# Shaping a minibinder for an RloB-like protein

The surface this binder covers is made of a loop, the helix that follows it, and part of a nearby strand, with acidic side chains scattered among nonpolar ones. It belongs to an RloB-like protein from Alphaproteobacteria, and the sequence here may be a single domain of that protein.

Target: MSRQKRKVVPQRRRIFVGCEGESEQGYVALLTRLAETQRLAVHLDAVLLQPGGGDPSSLVDLAIKRAGEREKRHGAFEGRFILLDDDKLGISPDRDARITPAANKAGLGLIWQHTCHEALLLRHLEGCAQRRPGSTALAMTALSQAWPGYRKGMPAARLAERIDHGAIARAAAVEAALAGLLTTIGFIEPA

Starting design: QSESALSARGLRPLFEALYRIVKRRARRNSSAAFRFVRDLFYALGLSSDFFLAFLQFYRRRRRRQ

The two are predicted to dock like this:
């Protein structure tokens, strides 16, 4: 679907979401789908952070750059967020230490996925909110067992088969950083 | 807004103890020393924001010496 401006359409609140990979983009597209069913006037800009270094500090820097570029072309974001795996923190402590100051300066909300995106998805599933696999490999196994049809990069329509508004509320209860994004979208009330 | 790690003044004794441990261990392998702290925080159910707060604490403390 090509993007074309329509003159009479009310402005949607624009929200930046930095995504390391297509799986995160799919999740943000799912959030868009769910926001539309609730008639929330938001646009989630799921920006792929590639090519990049892959480490958290580099991803934060790239997200800040991409958000700034898009604001210059398309107008201000109501909120800025990034989805980050935390399994590589500690490998380069000097680089890690730059993350919080840079994010704070740019108003970028950090959504840490412990240890990976699939672990975050797992905690959306009924009965799985308290599960905390100790590694990315264990998270992938756990998600595959709880969701046999799951595949990386699944489109929003397929994610919606298991992740509904109830699942979003469930995840928000155990994922404080994600709850910040969900509040900004309007899925949940501010704490 | 999330700044919970910055308001962790009640965690200062823990951060002081971990500072001494990391300072000693980092002489051999800095990444391993910090990954030990990271893994300890994960085992305690603390978010990565606490690990990043510790990194800020560590950097400030090292600069004063």
């Amino acid at each position: 679907m090509s993007r074309q401006k329509r003159k009479v359409v009310p402005q949607r609140r624009r929200i930046f979401v930095g995504c390391e990979g297509e799986s995160e983009q799919g999740y943000v597209a799912l959030l868009t789908r769910l926001a539309e069913t609730q008639r929330l006037a938001v646009h989630l800009d799921a920006v792929l952070l590639q090519p990049g270094g892959g480490d958290p500090s580099s991803l934060v820097d790239l997200a800040i750059k991409r958000a700034g570029e898009r604001e210059k072309r398309h107008g201000a974001f109501e909120g800025r967020f990034i989805l980050l795996d935390d399994d590589k923190l500690g490998i380069s402590p000097d680089r890690d230490a730059r993350i919080t100051p840079a994010a704070n300066k740019a108003g970028l909300g950090l959504i840490w996925q412990h240890t990976c995106h699939e672990a975050l998805l797992l905690r959306h599933l009924e009965g799985c909110a308290q599960r905390r696999p100790g590694s990315t490999a264990l998270a992938m196994t756990a998600l595959s067992q709880a969701w046999p049809g799951y595949r990386k990069g699944m489109p929003a329509a397929r994610l919606a088969e298991r992740i509904d508004h109830g699942a979003i509320a469930r995840a928000a209860a155990v994922e404080a950083a994600l709850a910040g994004l969900l509040t900004t979208i309007g899925f949940i009330e501010p704490a | 807004q999330s700044e919970s790690a910055l308001s962790a003044r009640g965690l200062r004794p823990l951060f002081e103890a971990l500072y001494r441990i990391v300072k000693r261990r980092a002489r051999r392998n800095s990444s391993a020393a910090f990954r030990f702290v990271r893994d300890l925080f994960y085992a305690l159910g603390l978010s990565s924001d606490f690990f990043l707060a510790f990194l800020q604490f560590y950097r400030r403390r090292r600069r004063r010496q």

The 65-residue minibinder meets this surface with its third and fourth helices. Every structure and binding verdict below is computed, and none has experimental support. Each mutant is built on the best design so far and compared with it, and all changes are to the binder.

## Mutant 1

How does S2I + Q56R + R59Q change affinity for the target?

Prediction: It probably leaves it unchanged.

On helix 4, Q56 hydrogen-bonds to the backbone of target A97, whereas R56 rests against target P101. Q59 only grazes the target, where R59 lay against A97. Binder Y42 loses target D86 but reaches R132, and position 2 stays clear of the interface. Gains and losses may cancel, and the starting design stays.

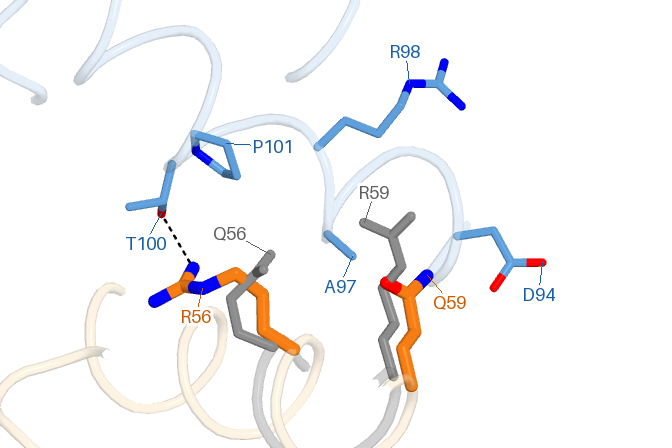
Q56R and R59Q near target D94, A97 and P101, with old side chains in gray, new ones in orange and target residues in blue. Only one of the repeated predictions is pictured each time, with dashes for its possible hydrogen bonds; a bond that most other predictions lack is treated as absent in the text.

## Mutant 2

Does F51W + L55M + Q56M make the binder–target association less stable?

Prediction: Yes, it becomes less stable.

On helix 4, W51 keeps the phenylalanine's contacts with target L89 and G90 and adds a hydrogen bond to D96. Both methionines spread along the target helix. However, binder S31 loses its backbone hydrogen bonds to target G90 and I91, and binder R59 approaches the like-charged target R98. The bulkier face may nudge helix 3 off the loop, so extra contacts need not mean a better fit.

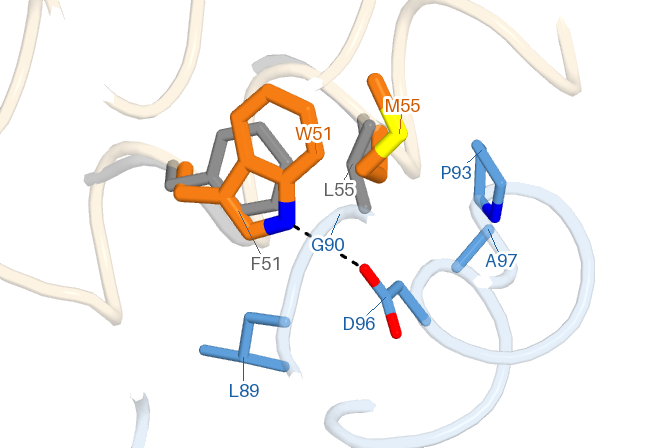
F51W and L55M beside target L89, G90, P93, D96 and A97.

## Mutant 3

Should F34Y + F51G + L55I be avoided?

Prediction: Yes, binding drops sharply.

No reliable bound structure emerges. In the starting design, F34 covers target P93, F51 covers L89 and G90, and L55 meets D96 and A97. Glycine removes an entire ring and tends to destabilize helices, making F51G a plausible culprit, though it is not tested alone.

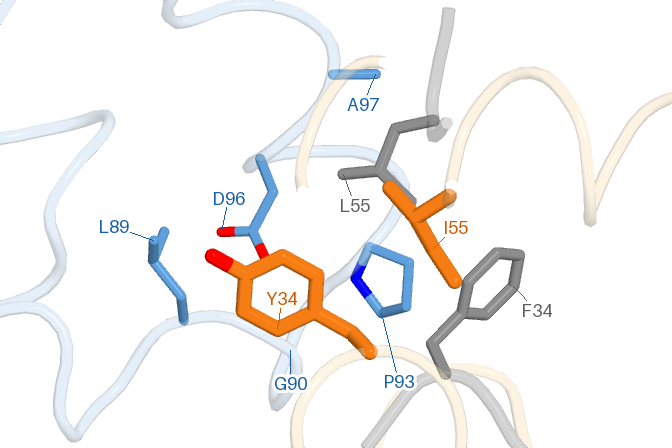
L55I and F34Y with target L89, G90, P93, D96 and A97.

## Mutant 4

What is the verdict on L40Q + S48A + D49Q: tighter, looser or the same binding?

Prediction: Tighter.

On helix 4, A48 gives up the serine's hydrogen bond to target D86 but still sits against W112. Position 49 just brushes W112 before and after, and position 40 makes no lasting contact. The contacts do not explain the gain. Alanine's preference for helices might help, as might removing a negative charge near an acidic surface. All three changes are carried forward.

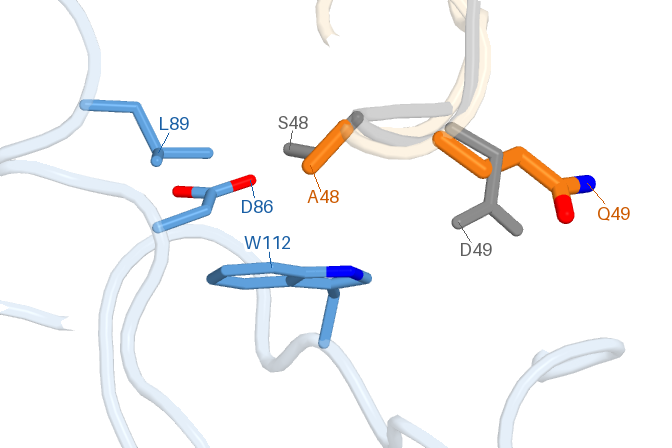
S48A and D49Q near target D86, L89 and W112.

## Mutant 5

True or false: F34Y + F51L + L52Y weakens binding to the target.

Prediction: True, it becomes much weaker.

The mutant has no dependable docked position. Binder L52 normally nestles among target D96, I99 and W112, where tyrosine may be too large, and leucine at 51 offers less surface than phenylalanine. F34Y also appeared in mutant 3, so its added hydroxyl is another suspect.

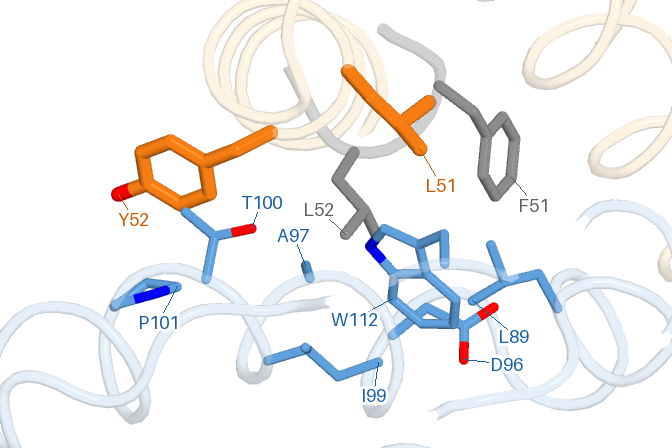
L52Y and F51L with target L89, D96, I99 and W112.

## Mutant 6

How does R38E + Y42F + A48I change affinity for the target?

Prediction: It probably lowers it a great deal.

No convincing complex forms in the model. On helix 3, R38 donates hydrogen bonds to the backbone of target D87 and L89. Glutamate cannot do that, and it brings negative charge to an acidic loop. F42 also lacks the hydroxyl that bonds to target D86, while isoleucine may crowd W112.

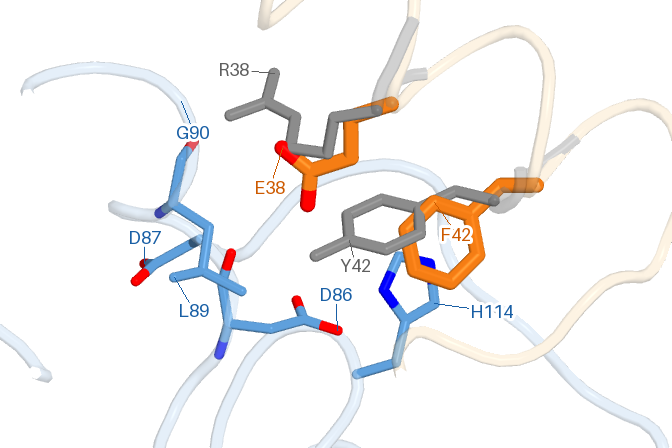
Y42F and R38E beside target D86, D87, L89 and H114.

## Mutant 7

Does Q1M + S30Y + L55I make the association less stable?

Prediction: No, it becomes more stable.

On helix 3, S30 hardly reaches target P93, but Y30 lies against P93 and D94 and hydrogen-bonds to D94. I55 keeps target A97 while letting go of D96, and M1 stays off the interface. The tyrosine is the likeliest contributor, although it is not isolated. L55I is evidently tolerable here, which points suspicion at its partners in mutant 3.

All three changes are carried forward. In this design, binder R59 also forms a salt bridge with target D94.

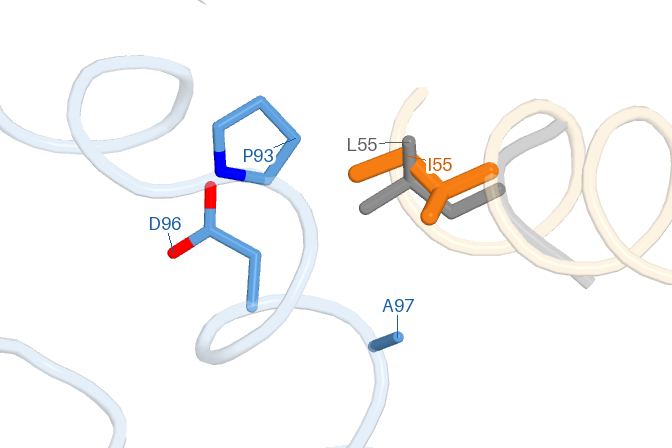
L55I beside target P93, D96 and A97.

## Mutant 8

Should R9G + S47G + Q56R be avoided?

Prediction: Not necessarily, as the effect is neutral.

R56 trades the glutamine's backbone hydrogen bond for packing against target A97 and P101, much as in mutant 1. Positions 9, in helix 1, and 47, in a loop, have no lasting target contact. That hydrogen bond looks replaceable, but the changes are not kept.

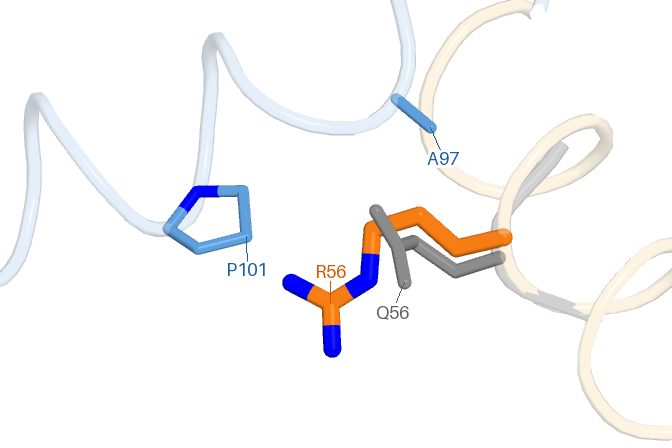
Q56R next to target A97 and P101.

## Mutant 9

What is the verdict on F34Q + L52N + I55E: tighter, looser or the same?

Prediction: Much looser.

The model cannot place this binder with confidence. Nonpolar side chains that covered target P93, I99, W112 and A97 all turn polar, and E55 would sit near target D96. Burying such groups means stripping away their water, a cost this patch probably cannot repay.

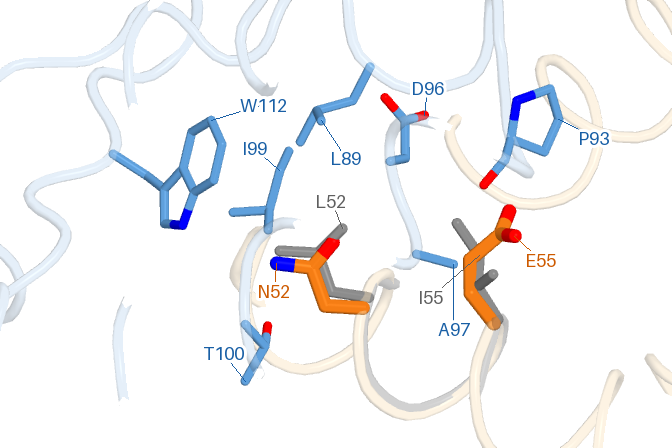
L52N and I55E, laid onto the earlier design's pose, near target D96, A97, I99 and W112.

## Mutant 10

True or false: R35Q + G45L + R59H weakens binding to the target.

Prediction: True, it becomes far weaker.

The bound arrangement is too uncertain to read. Previously, R35 lay against target G90 and R59 paired with D94, so losing both positive charges may matter. G45 has no steady target contact, but it sits in the loop joining helices 3 and 4. Glycine permits turns that leucine resists, so the binder's own shape could be at fault.

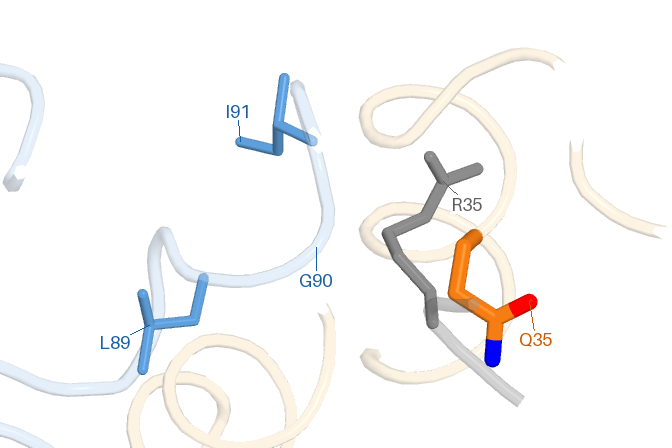
R35Q, laid onto the earlier design's pose, beside target L89, G90 and I91.

## Mutant 11

How does F34L + R35L + R59E change affinity for the target?

Prediction: It probably lowers it.

The leucines preserve contact with target P93 and G90. E59 still touches the target helix, but puts an acid where a salt bridge to D94 used to be. Binder Y30 also loses D94, and S31 loses its bond to target G90. The charge reversal is a reasonable suspect, though the smaller side chains at 34 and 35 may contribute.

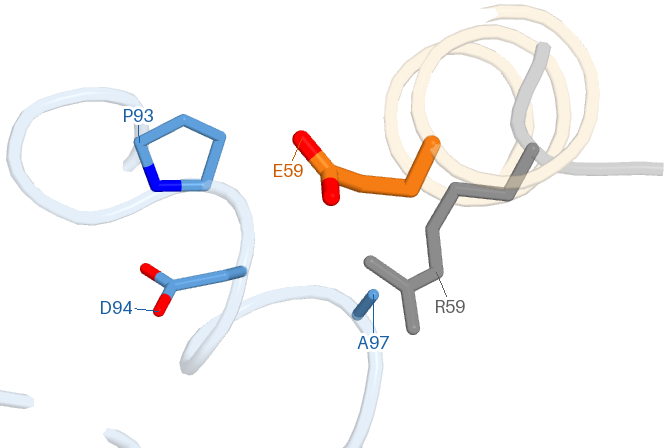
R59E beside target P93, D94 and A97.

## Mutant 12

Does Y30R + Q56A + R59Q make the association less stable?

Prediction: No, stability is about the same.

R30 gives up the tyrosine's packing but forms a salt bridge with target D94, while Q59 hydrogen-bonds to the same aspartate. In effect, the positive charge moves from helix 4 to helix 3. A56 no longer holds the target, suggesting that this position contributes little. The best design so far stays.

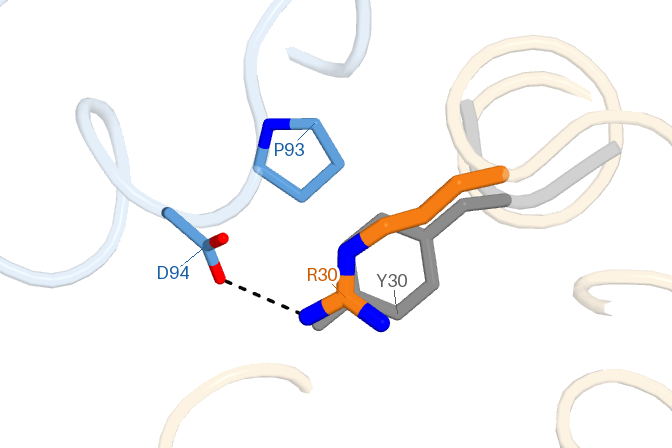
Y30R next to target P93 and D94.

## Mutant 13

Should Q40L + L46Y + R62A be avoided?

Prediction: Not necessarily, as binding hardly shifts.

These positions, in helix 3, the connecting loop and helix 4, make no sustained target contact before or after. Restoring L40 without an evident penalty hints that the gain in mutant 4 came from position 48 or 49. None of the changes is kept.

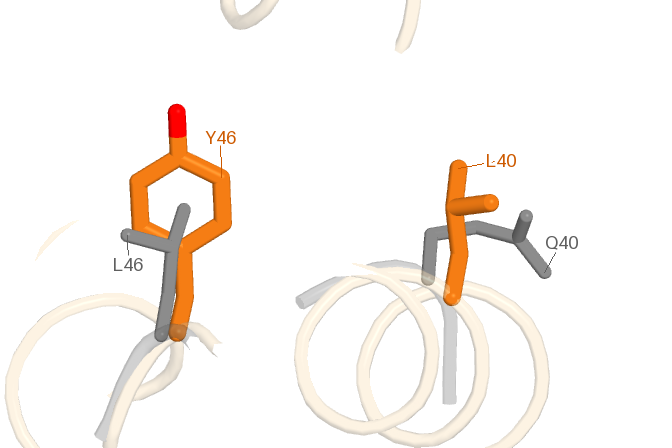
Q40L and L46Y, with no target residue close enough to be drawn.

## Mutant 14

What is the verdict on Y42F + A48E + L52V: tighter, looser or the same?

Prediction: Looser.

F42 still lies against target D86 and H114 but loses the backbone hydrogen bond. E48 brings its negative charge close to D86. The shorter V52 touches A97 instead of reaching D96, I99 and W112. Each change has a plausible cost, and their shares cannot be separated.

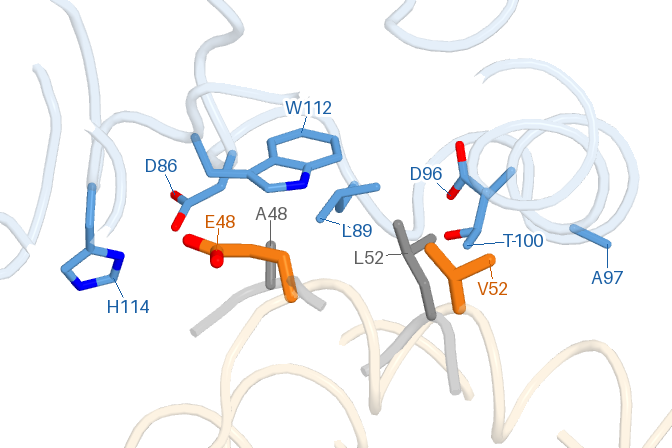
A48E and L52V near target D86, D96, A97 and W112.

## Mutant 15

True or false: Y30R + A53E + I55L weakens binding to the target.

Prediction: False, binding barely moves.

R30 touches target P93 and pairs with D94, while binder R59 loses its own salt bridge there. L55 regains target D96, and E53 merely skims T100. Leucine and isoleucine both appear to suit position 55, and the best design so far is retained.

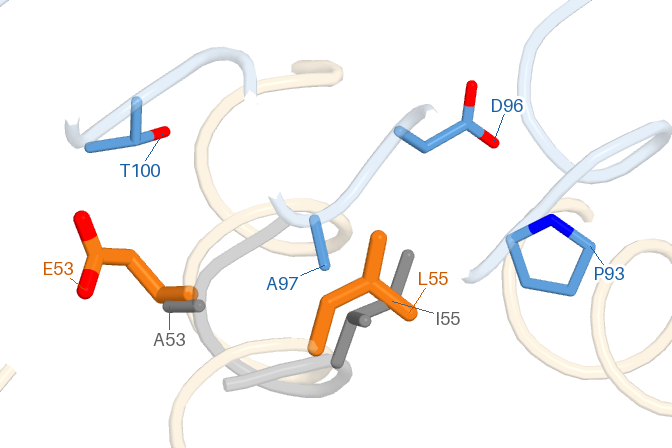
I55L and A53E near target P93, D96, A97 and T100.

## Mutant 16

How does P13R + Y30R + Q56M change affinity for the target?

Prediction: It probably leaves it unchanged.

R30 again replaces the tyrosine's contacts with a salt bridge to target D94. M56 swaps a backbone hydrogen bond for packing on target A97 and P101, and position 13, in helix 2, stays off the interface. These look like even trades, and they are not kept.

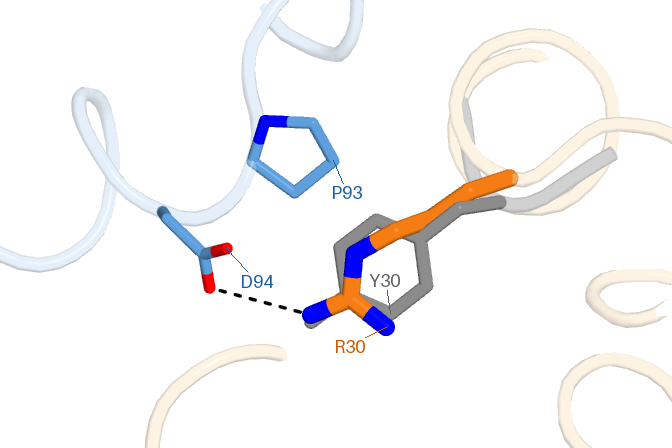
Y30R beside target P93 and D94.

## What this target wants from a binder

The best design overall is mutant 7, which carries Q1M + S30Y + L40Q + S48A + D49Q + L55I. It is predicted to bind better than the starting design, with a confidently modelled interface.

Final design: MSESALSARGLRPLFEALYRIVKRRARRNYSAAFRFVRDQFYALGLSAQFFLAFIQFYRRRRRRQ

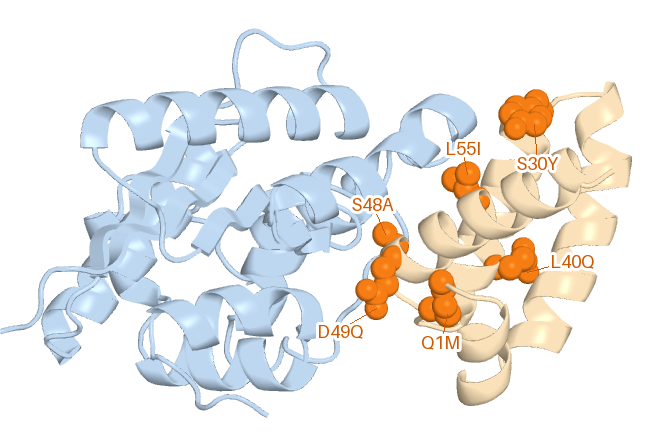
The whole final complex, with the target in pale blue, the binder in pale orange and side chains that differ from the start as orange spheres.

The predictions favor a nonpolar center on the binder: F34 on target P93, F51 on L89 and G90, L52 against I99 and W112, and isoleucine or leucine at 55 over A97. A small residue at 48, alanine here, suits the spot beside target W112.

Around that center, they favor hydrogen-bond donors. Binder S31, R38 and Y42 hold the backbone of the target loop from D86 to I91, with R35 resting on G90. Target D94 is well served by tyrosine or arginine at binder position 30, alongside arginine at 59, or glutamine there when 30 is arginine. Position 56 is permissive.

The predictions argue against acids at binder positions 38, 48, 55 and 59, against resizing 51 or 52, and against making the center polar. Replacing F34 or the loop's G45 also looks risky. Because the changes always come in groups, these cautions are inferences about individual positions.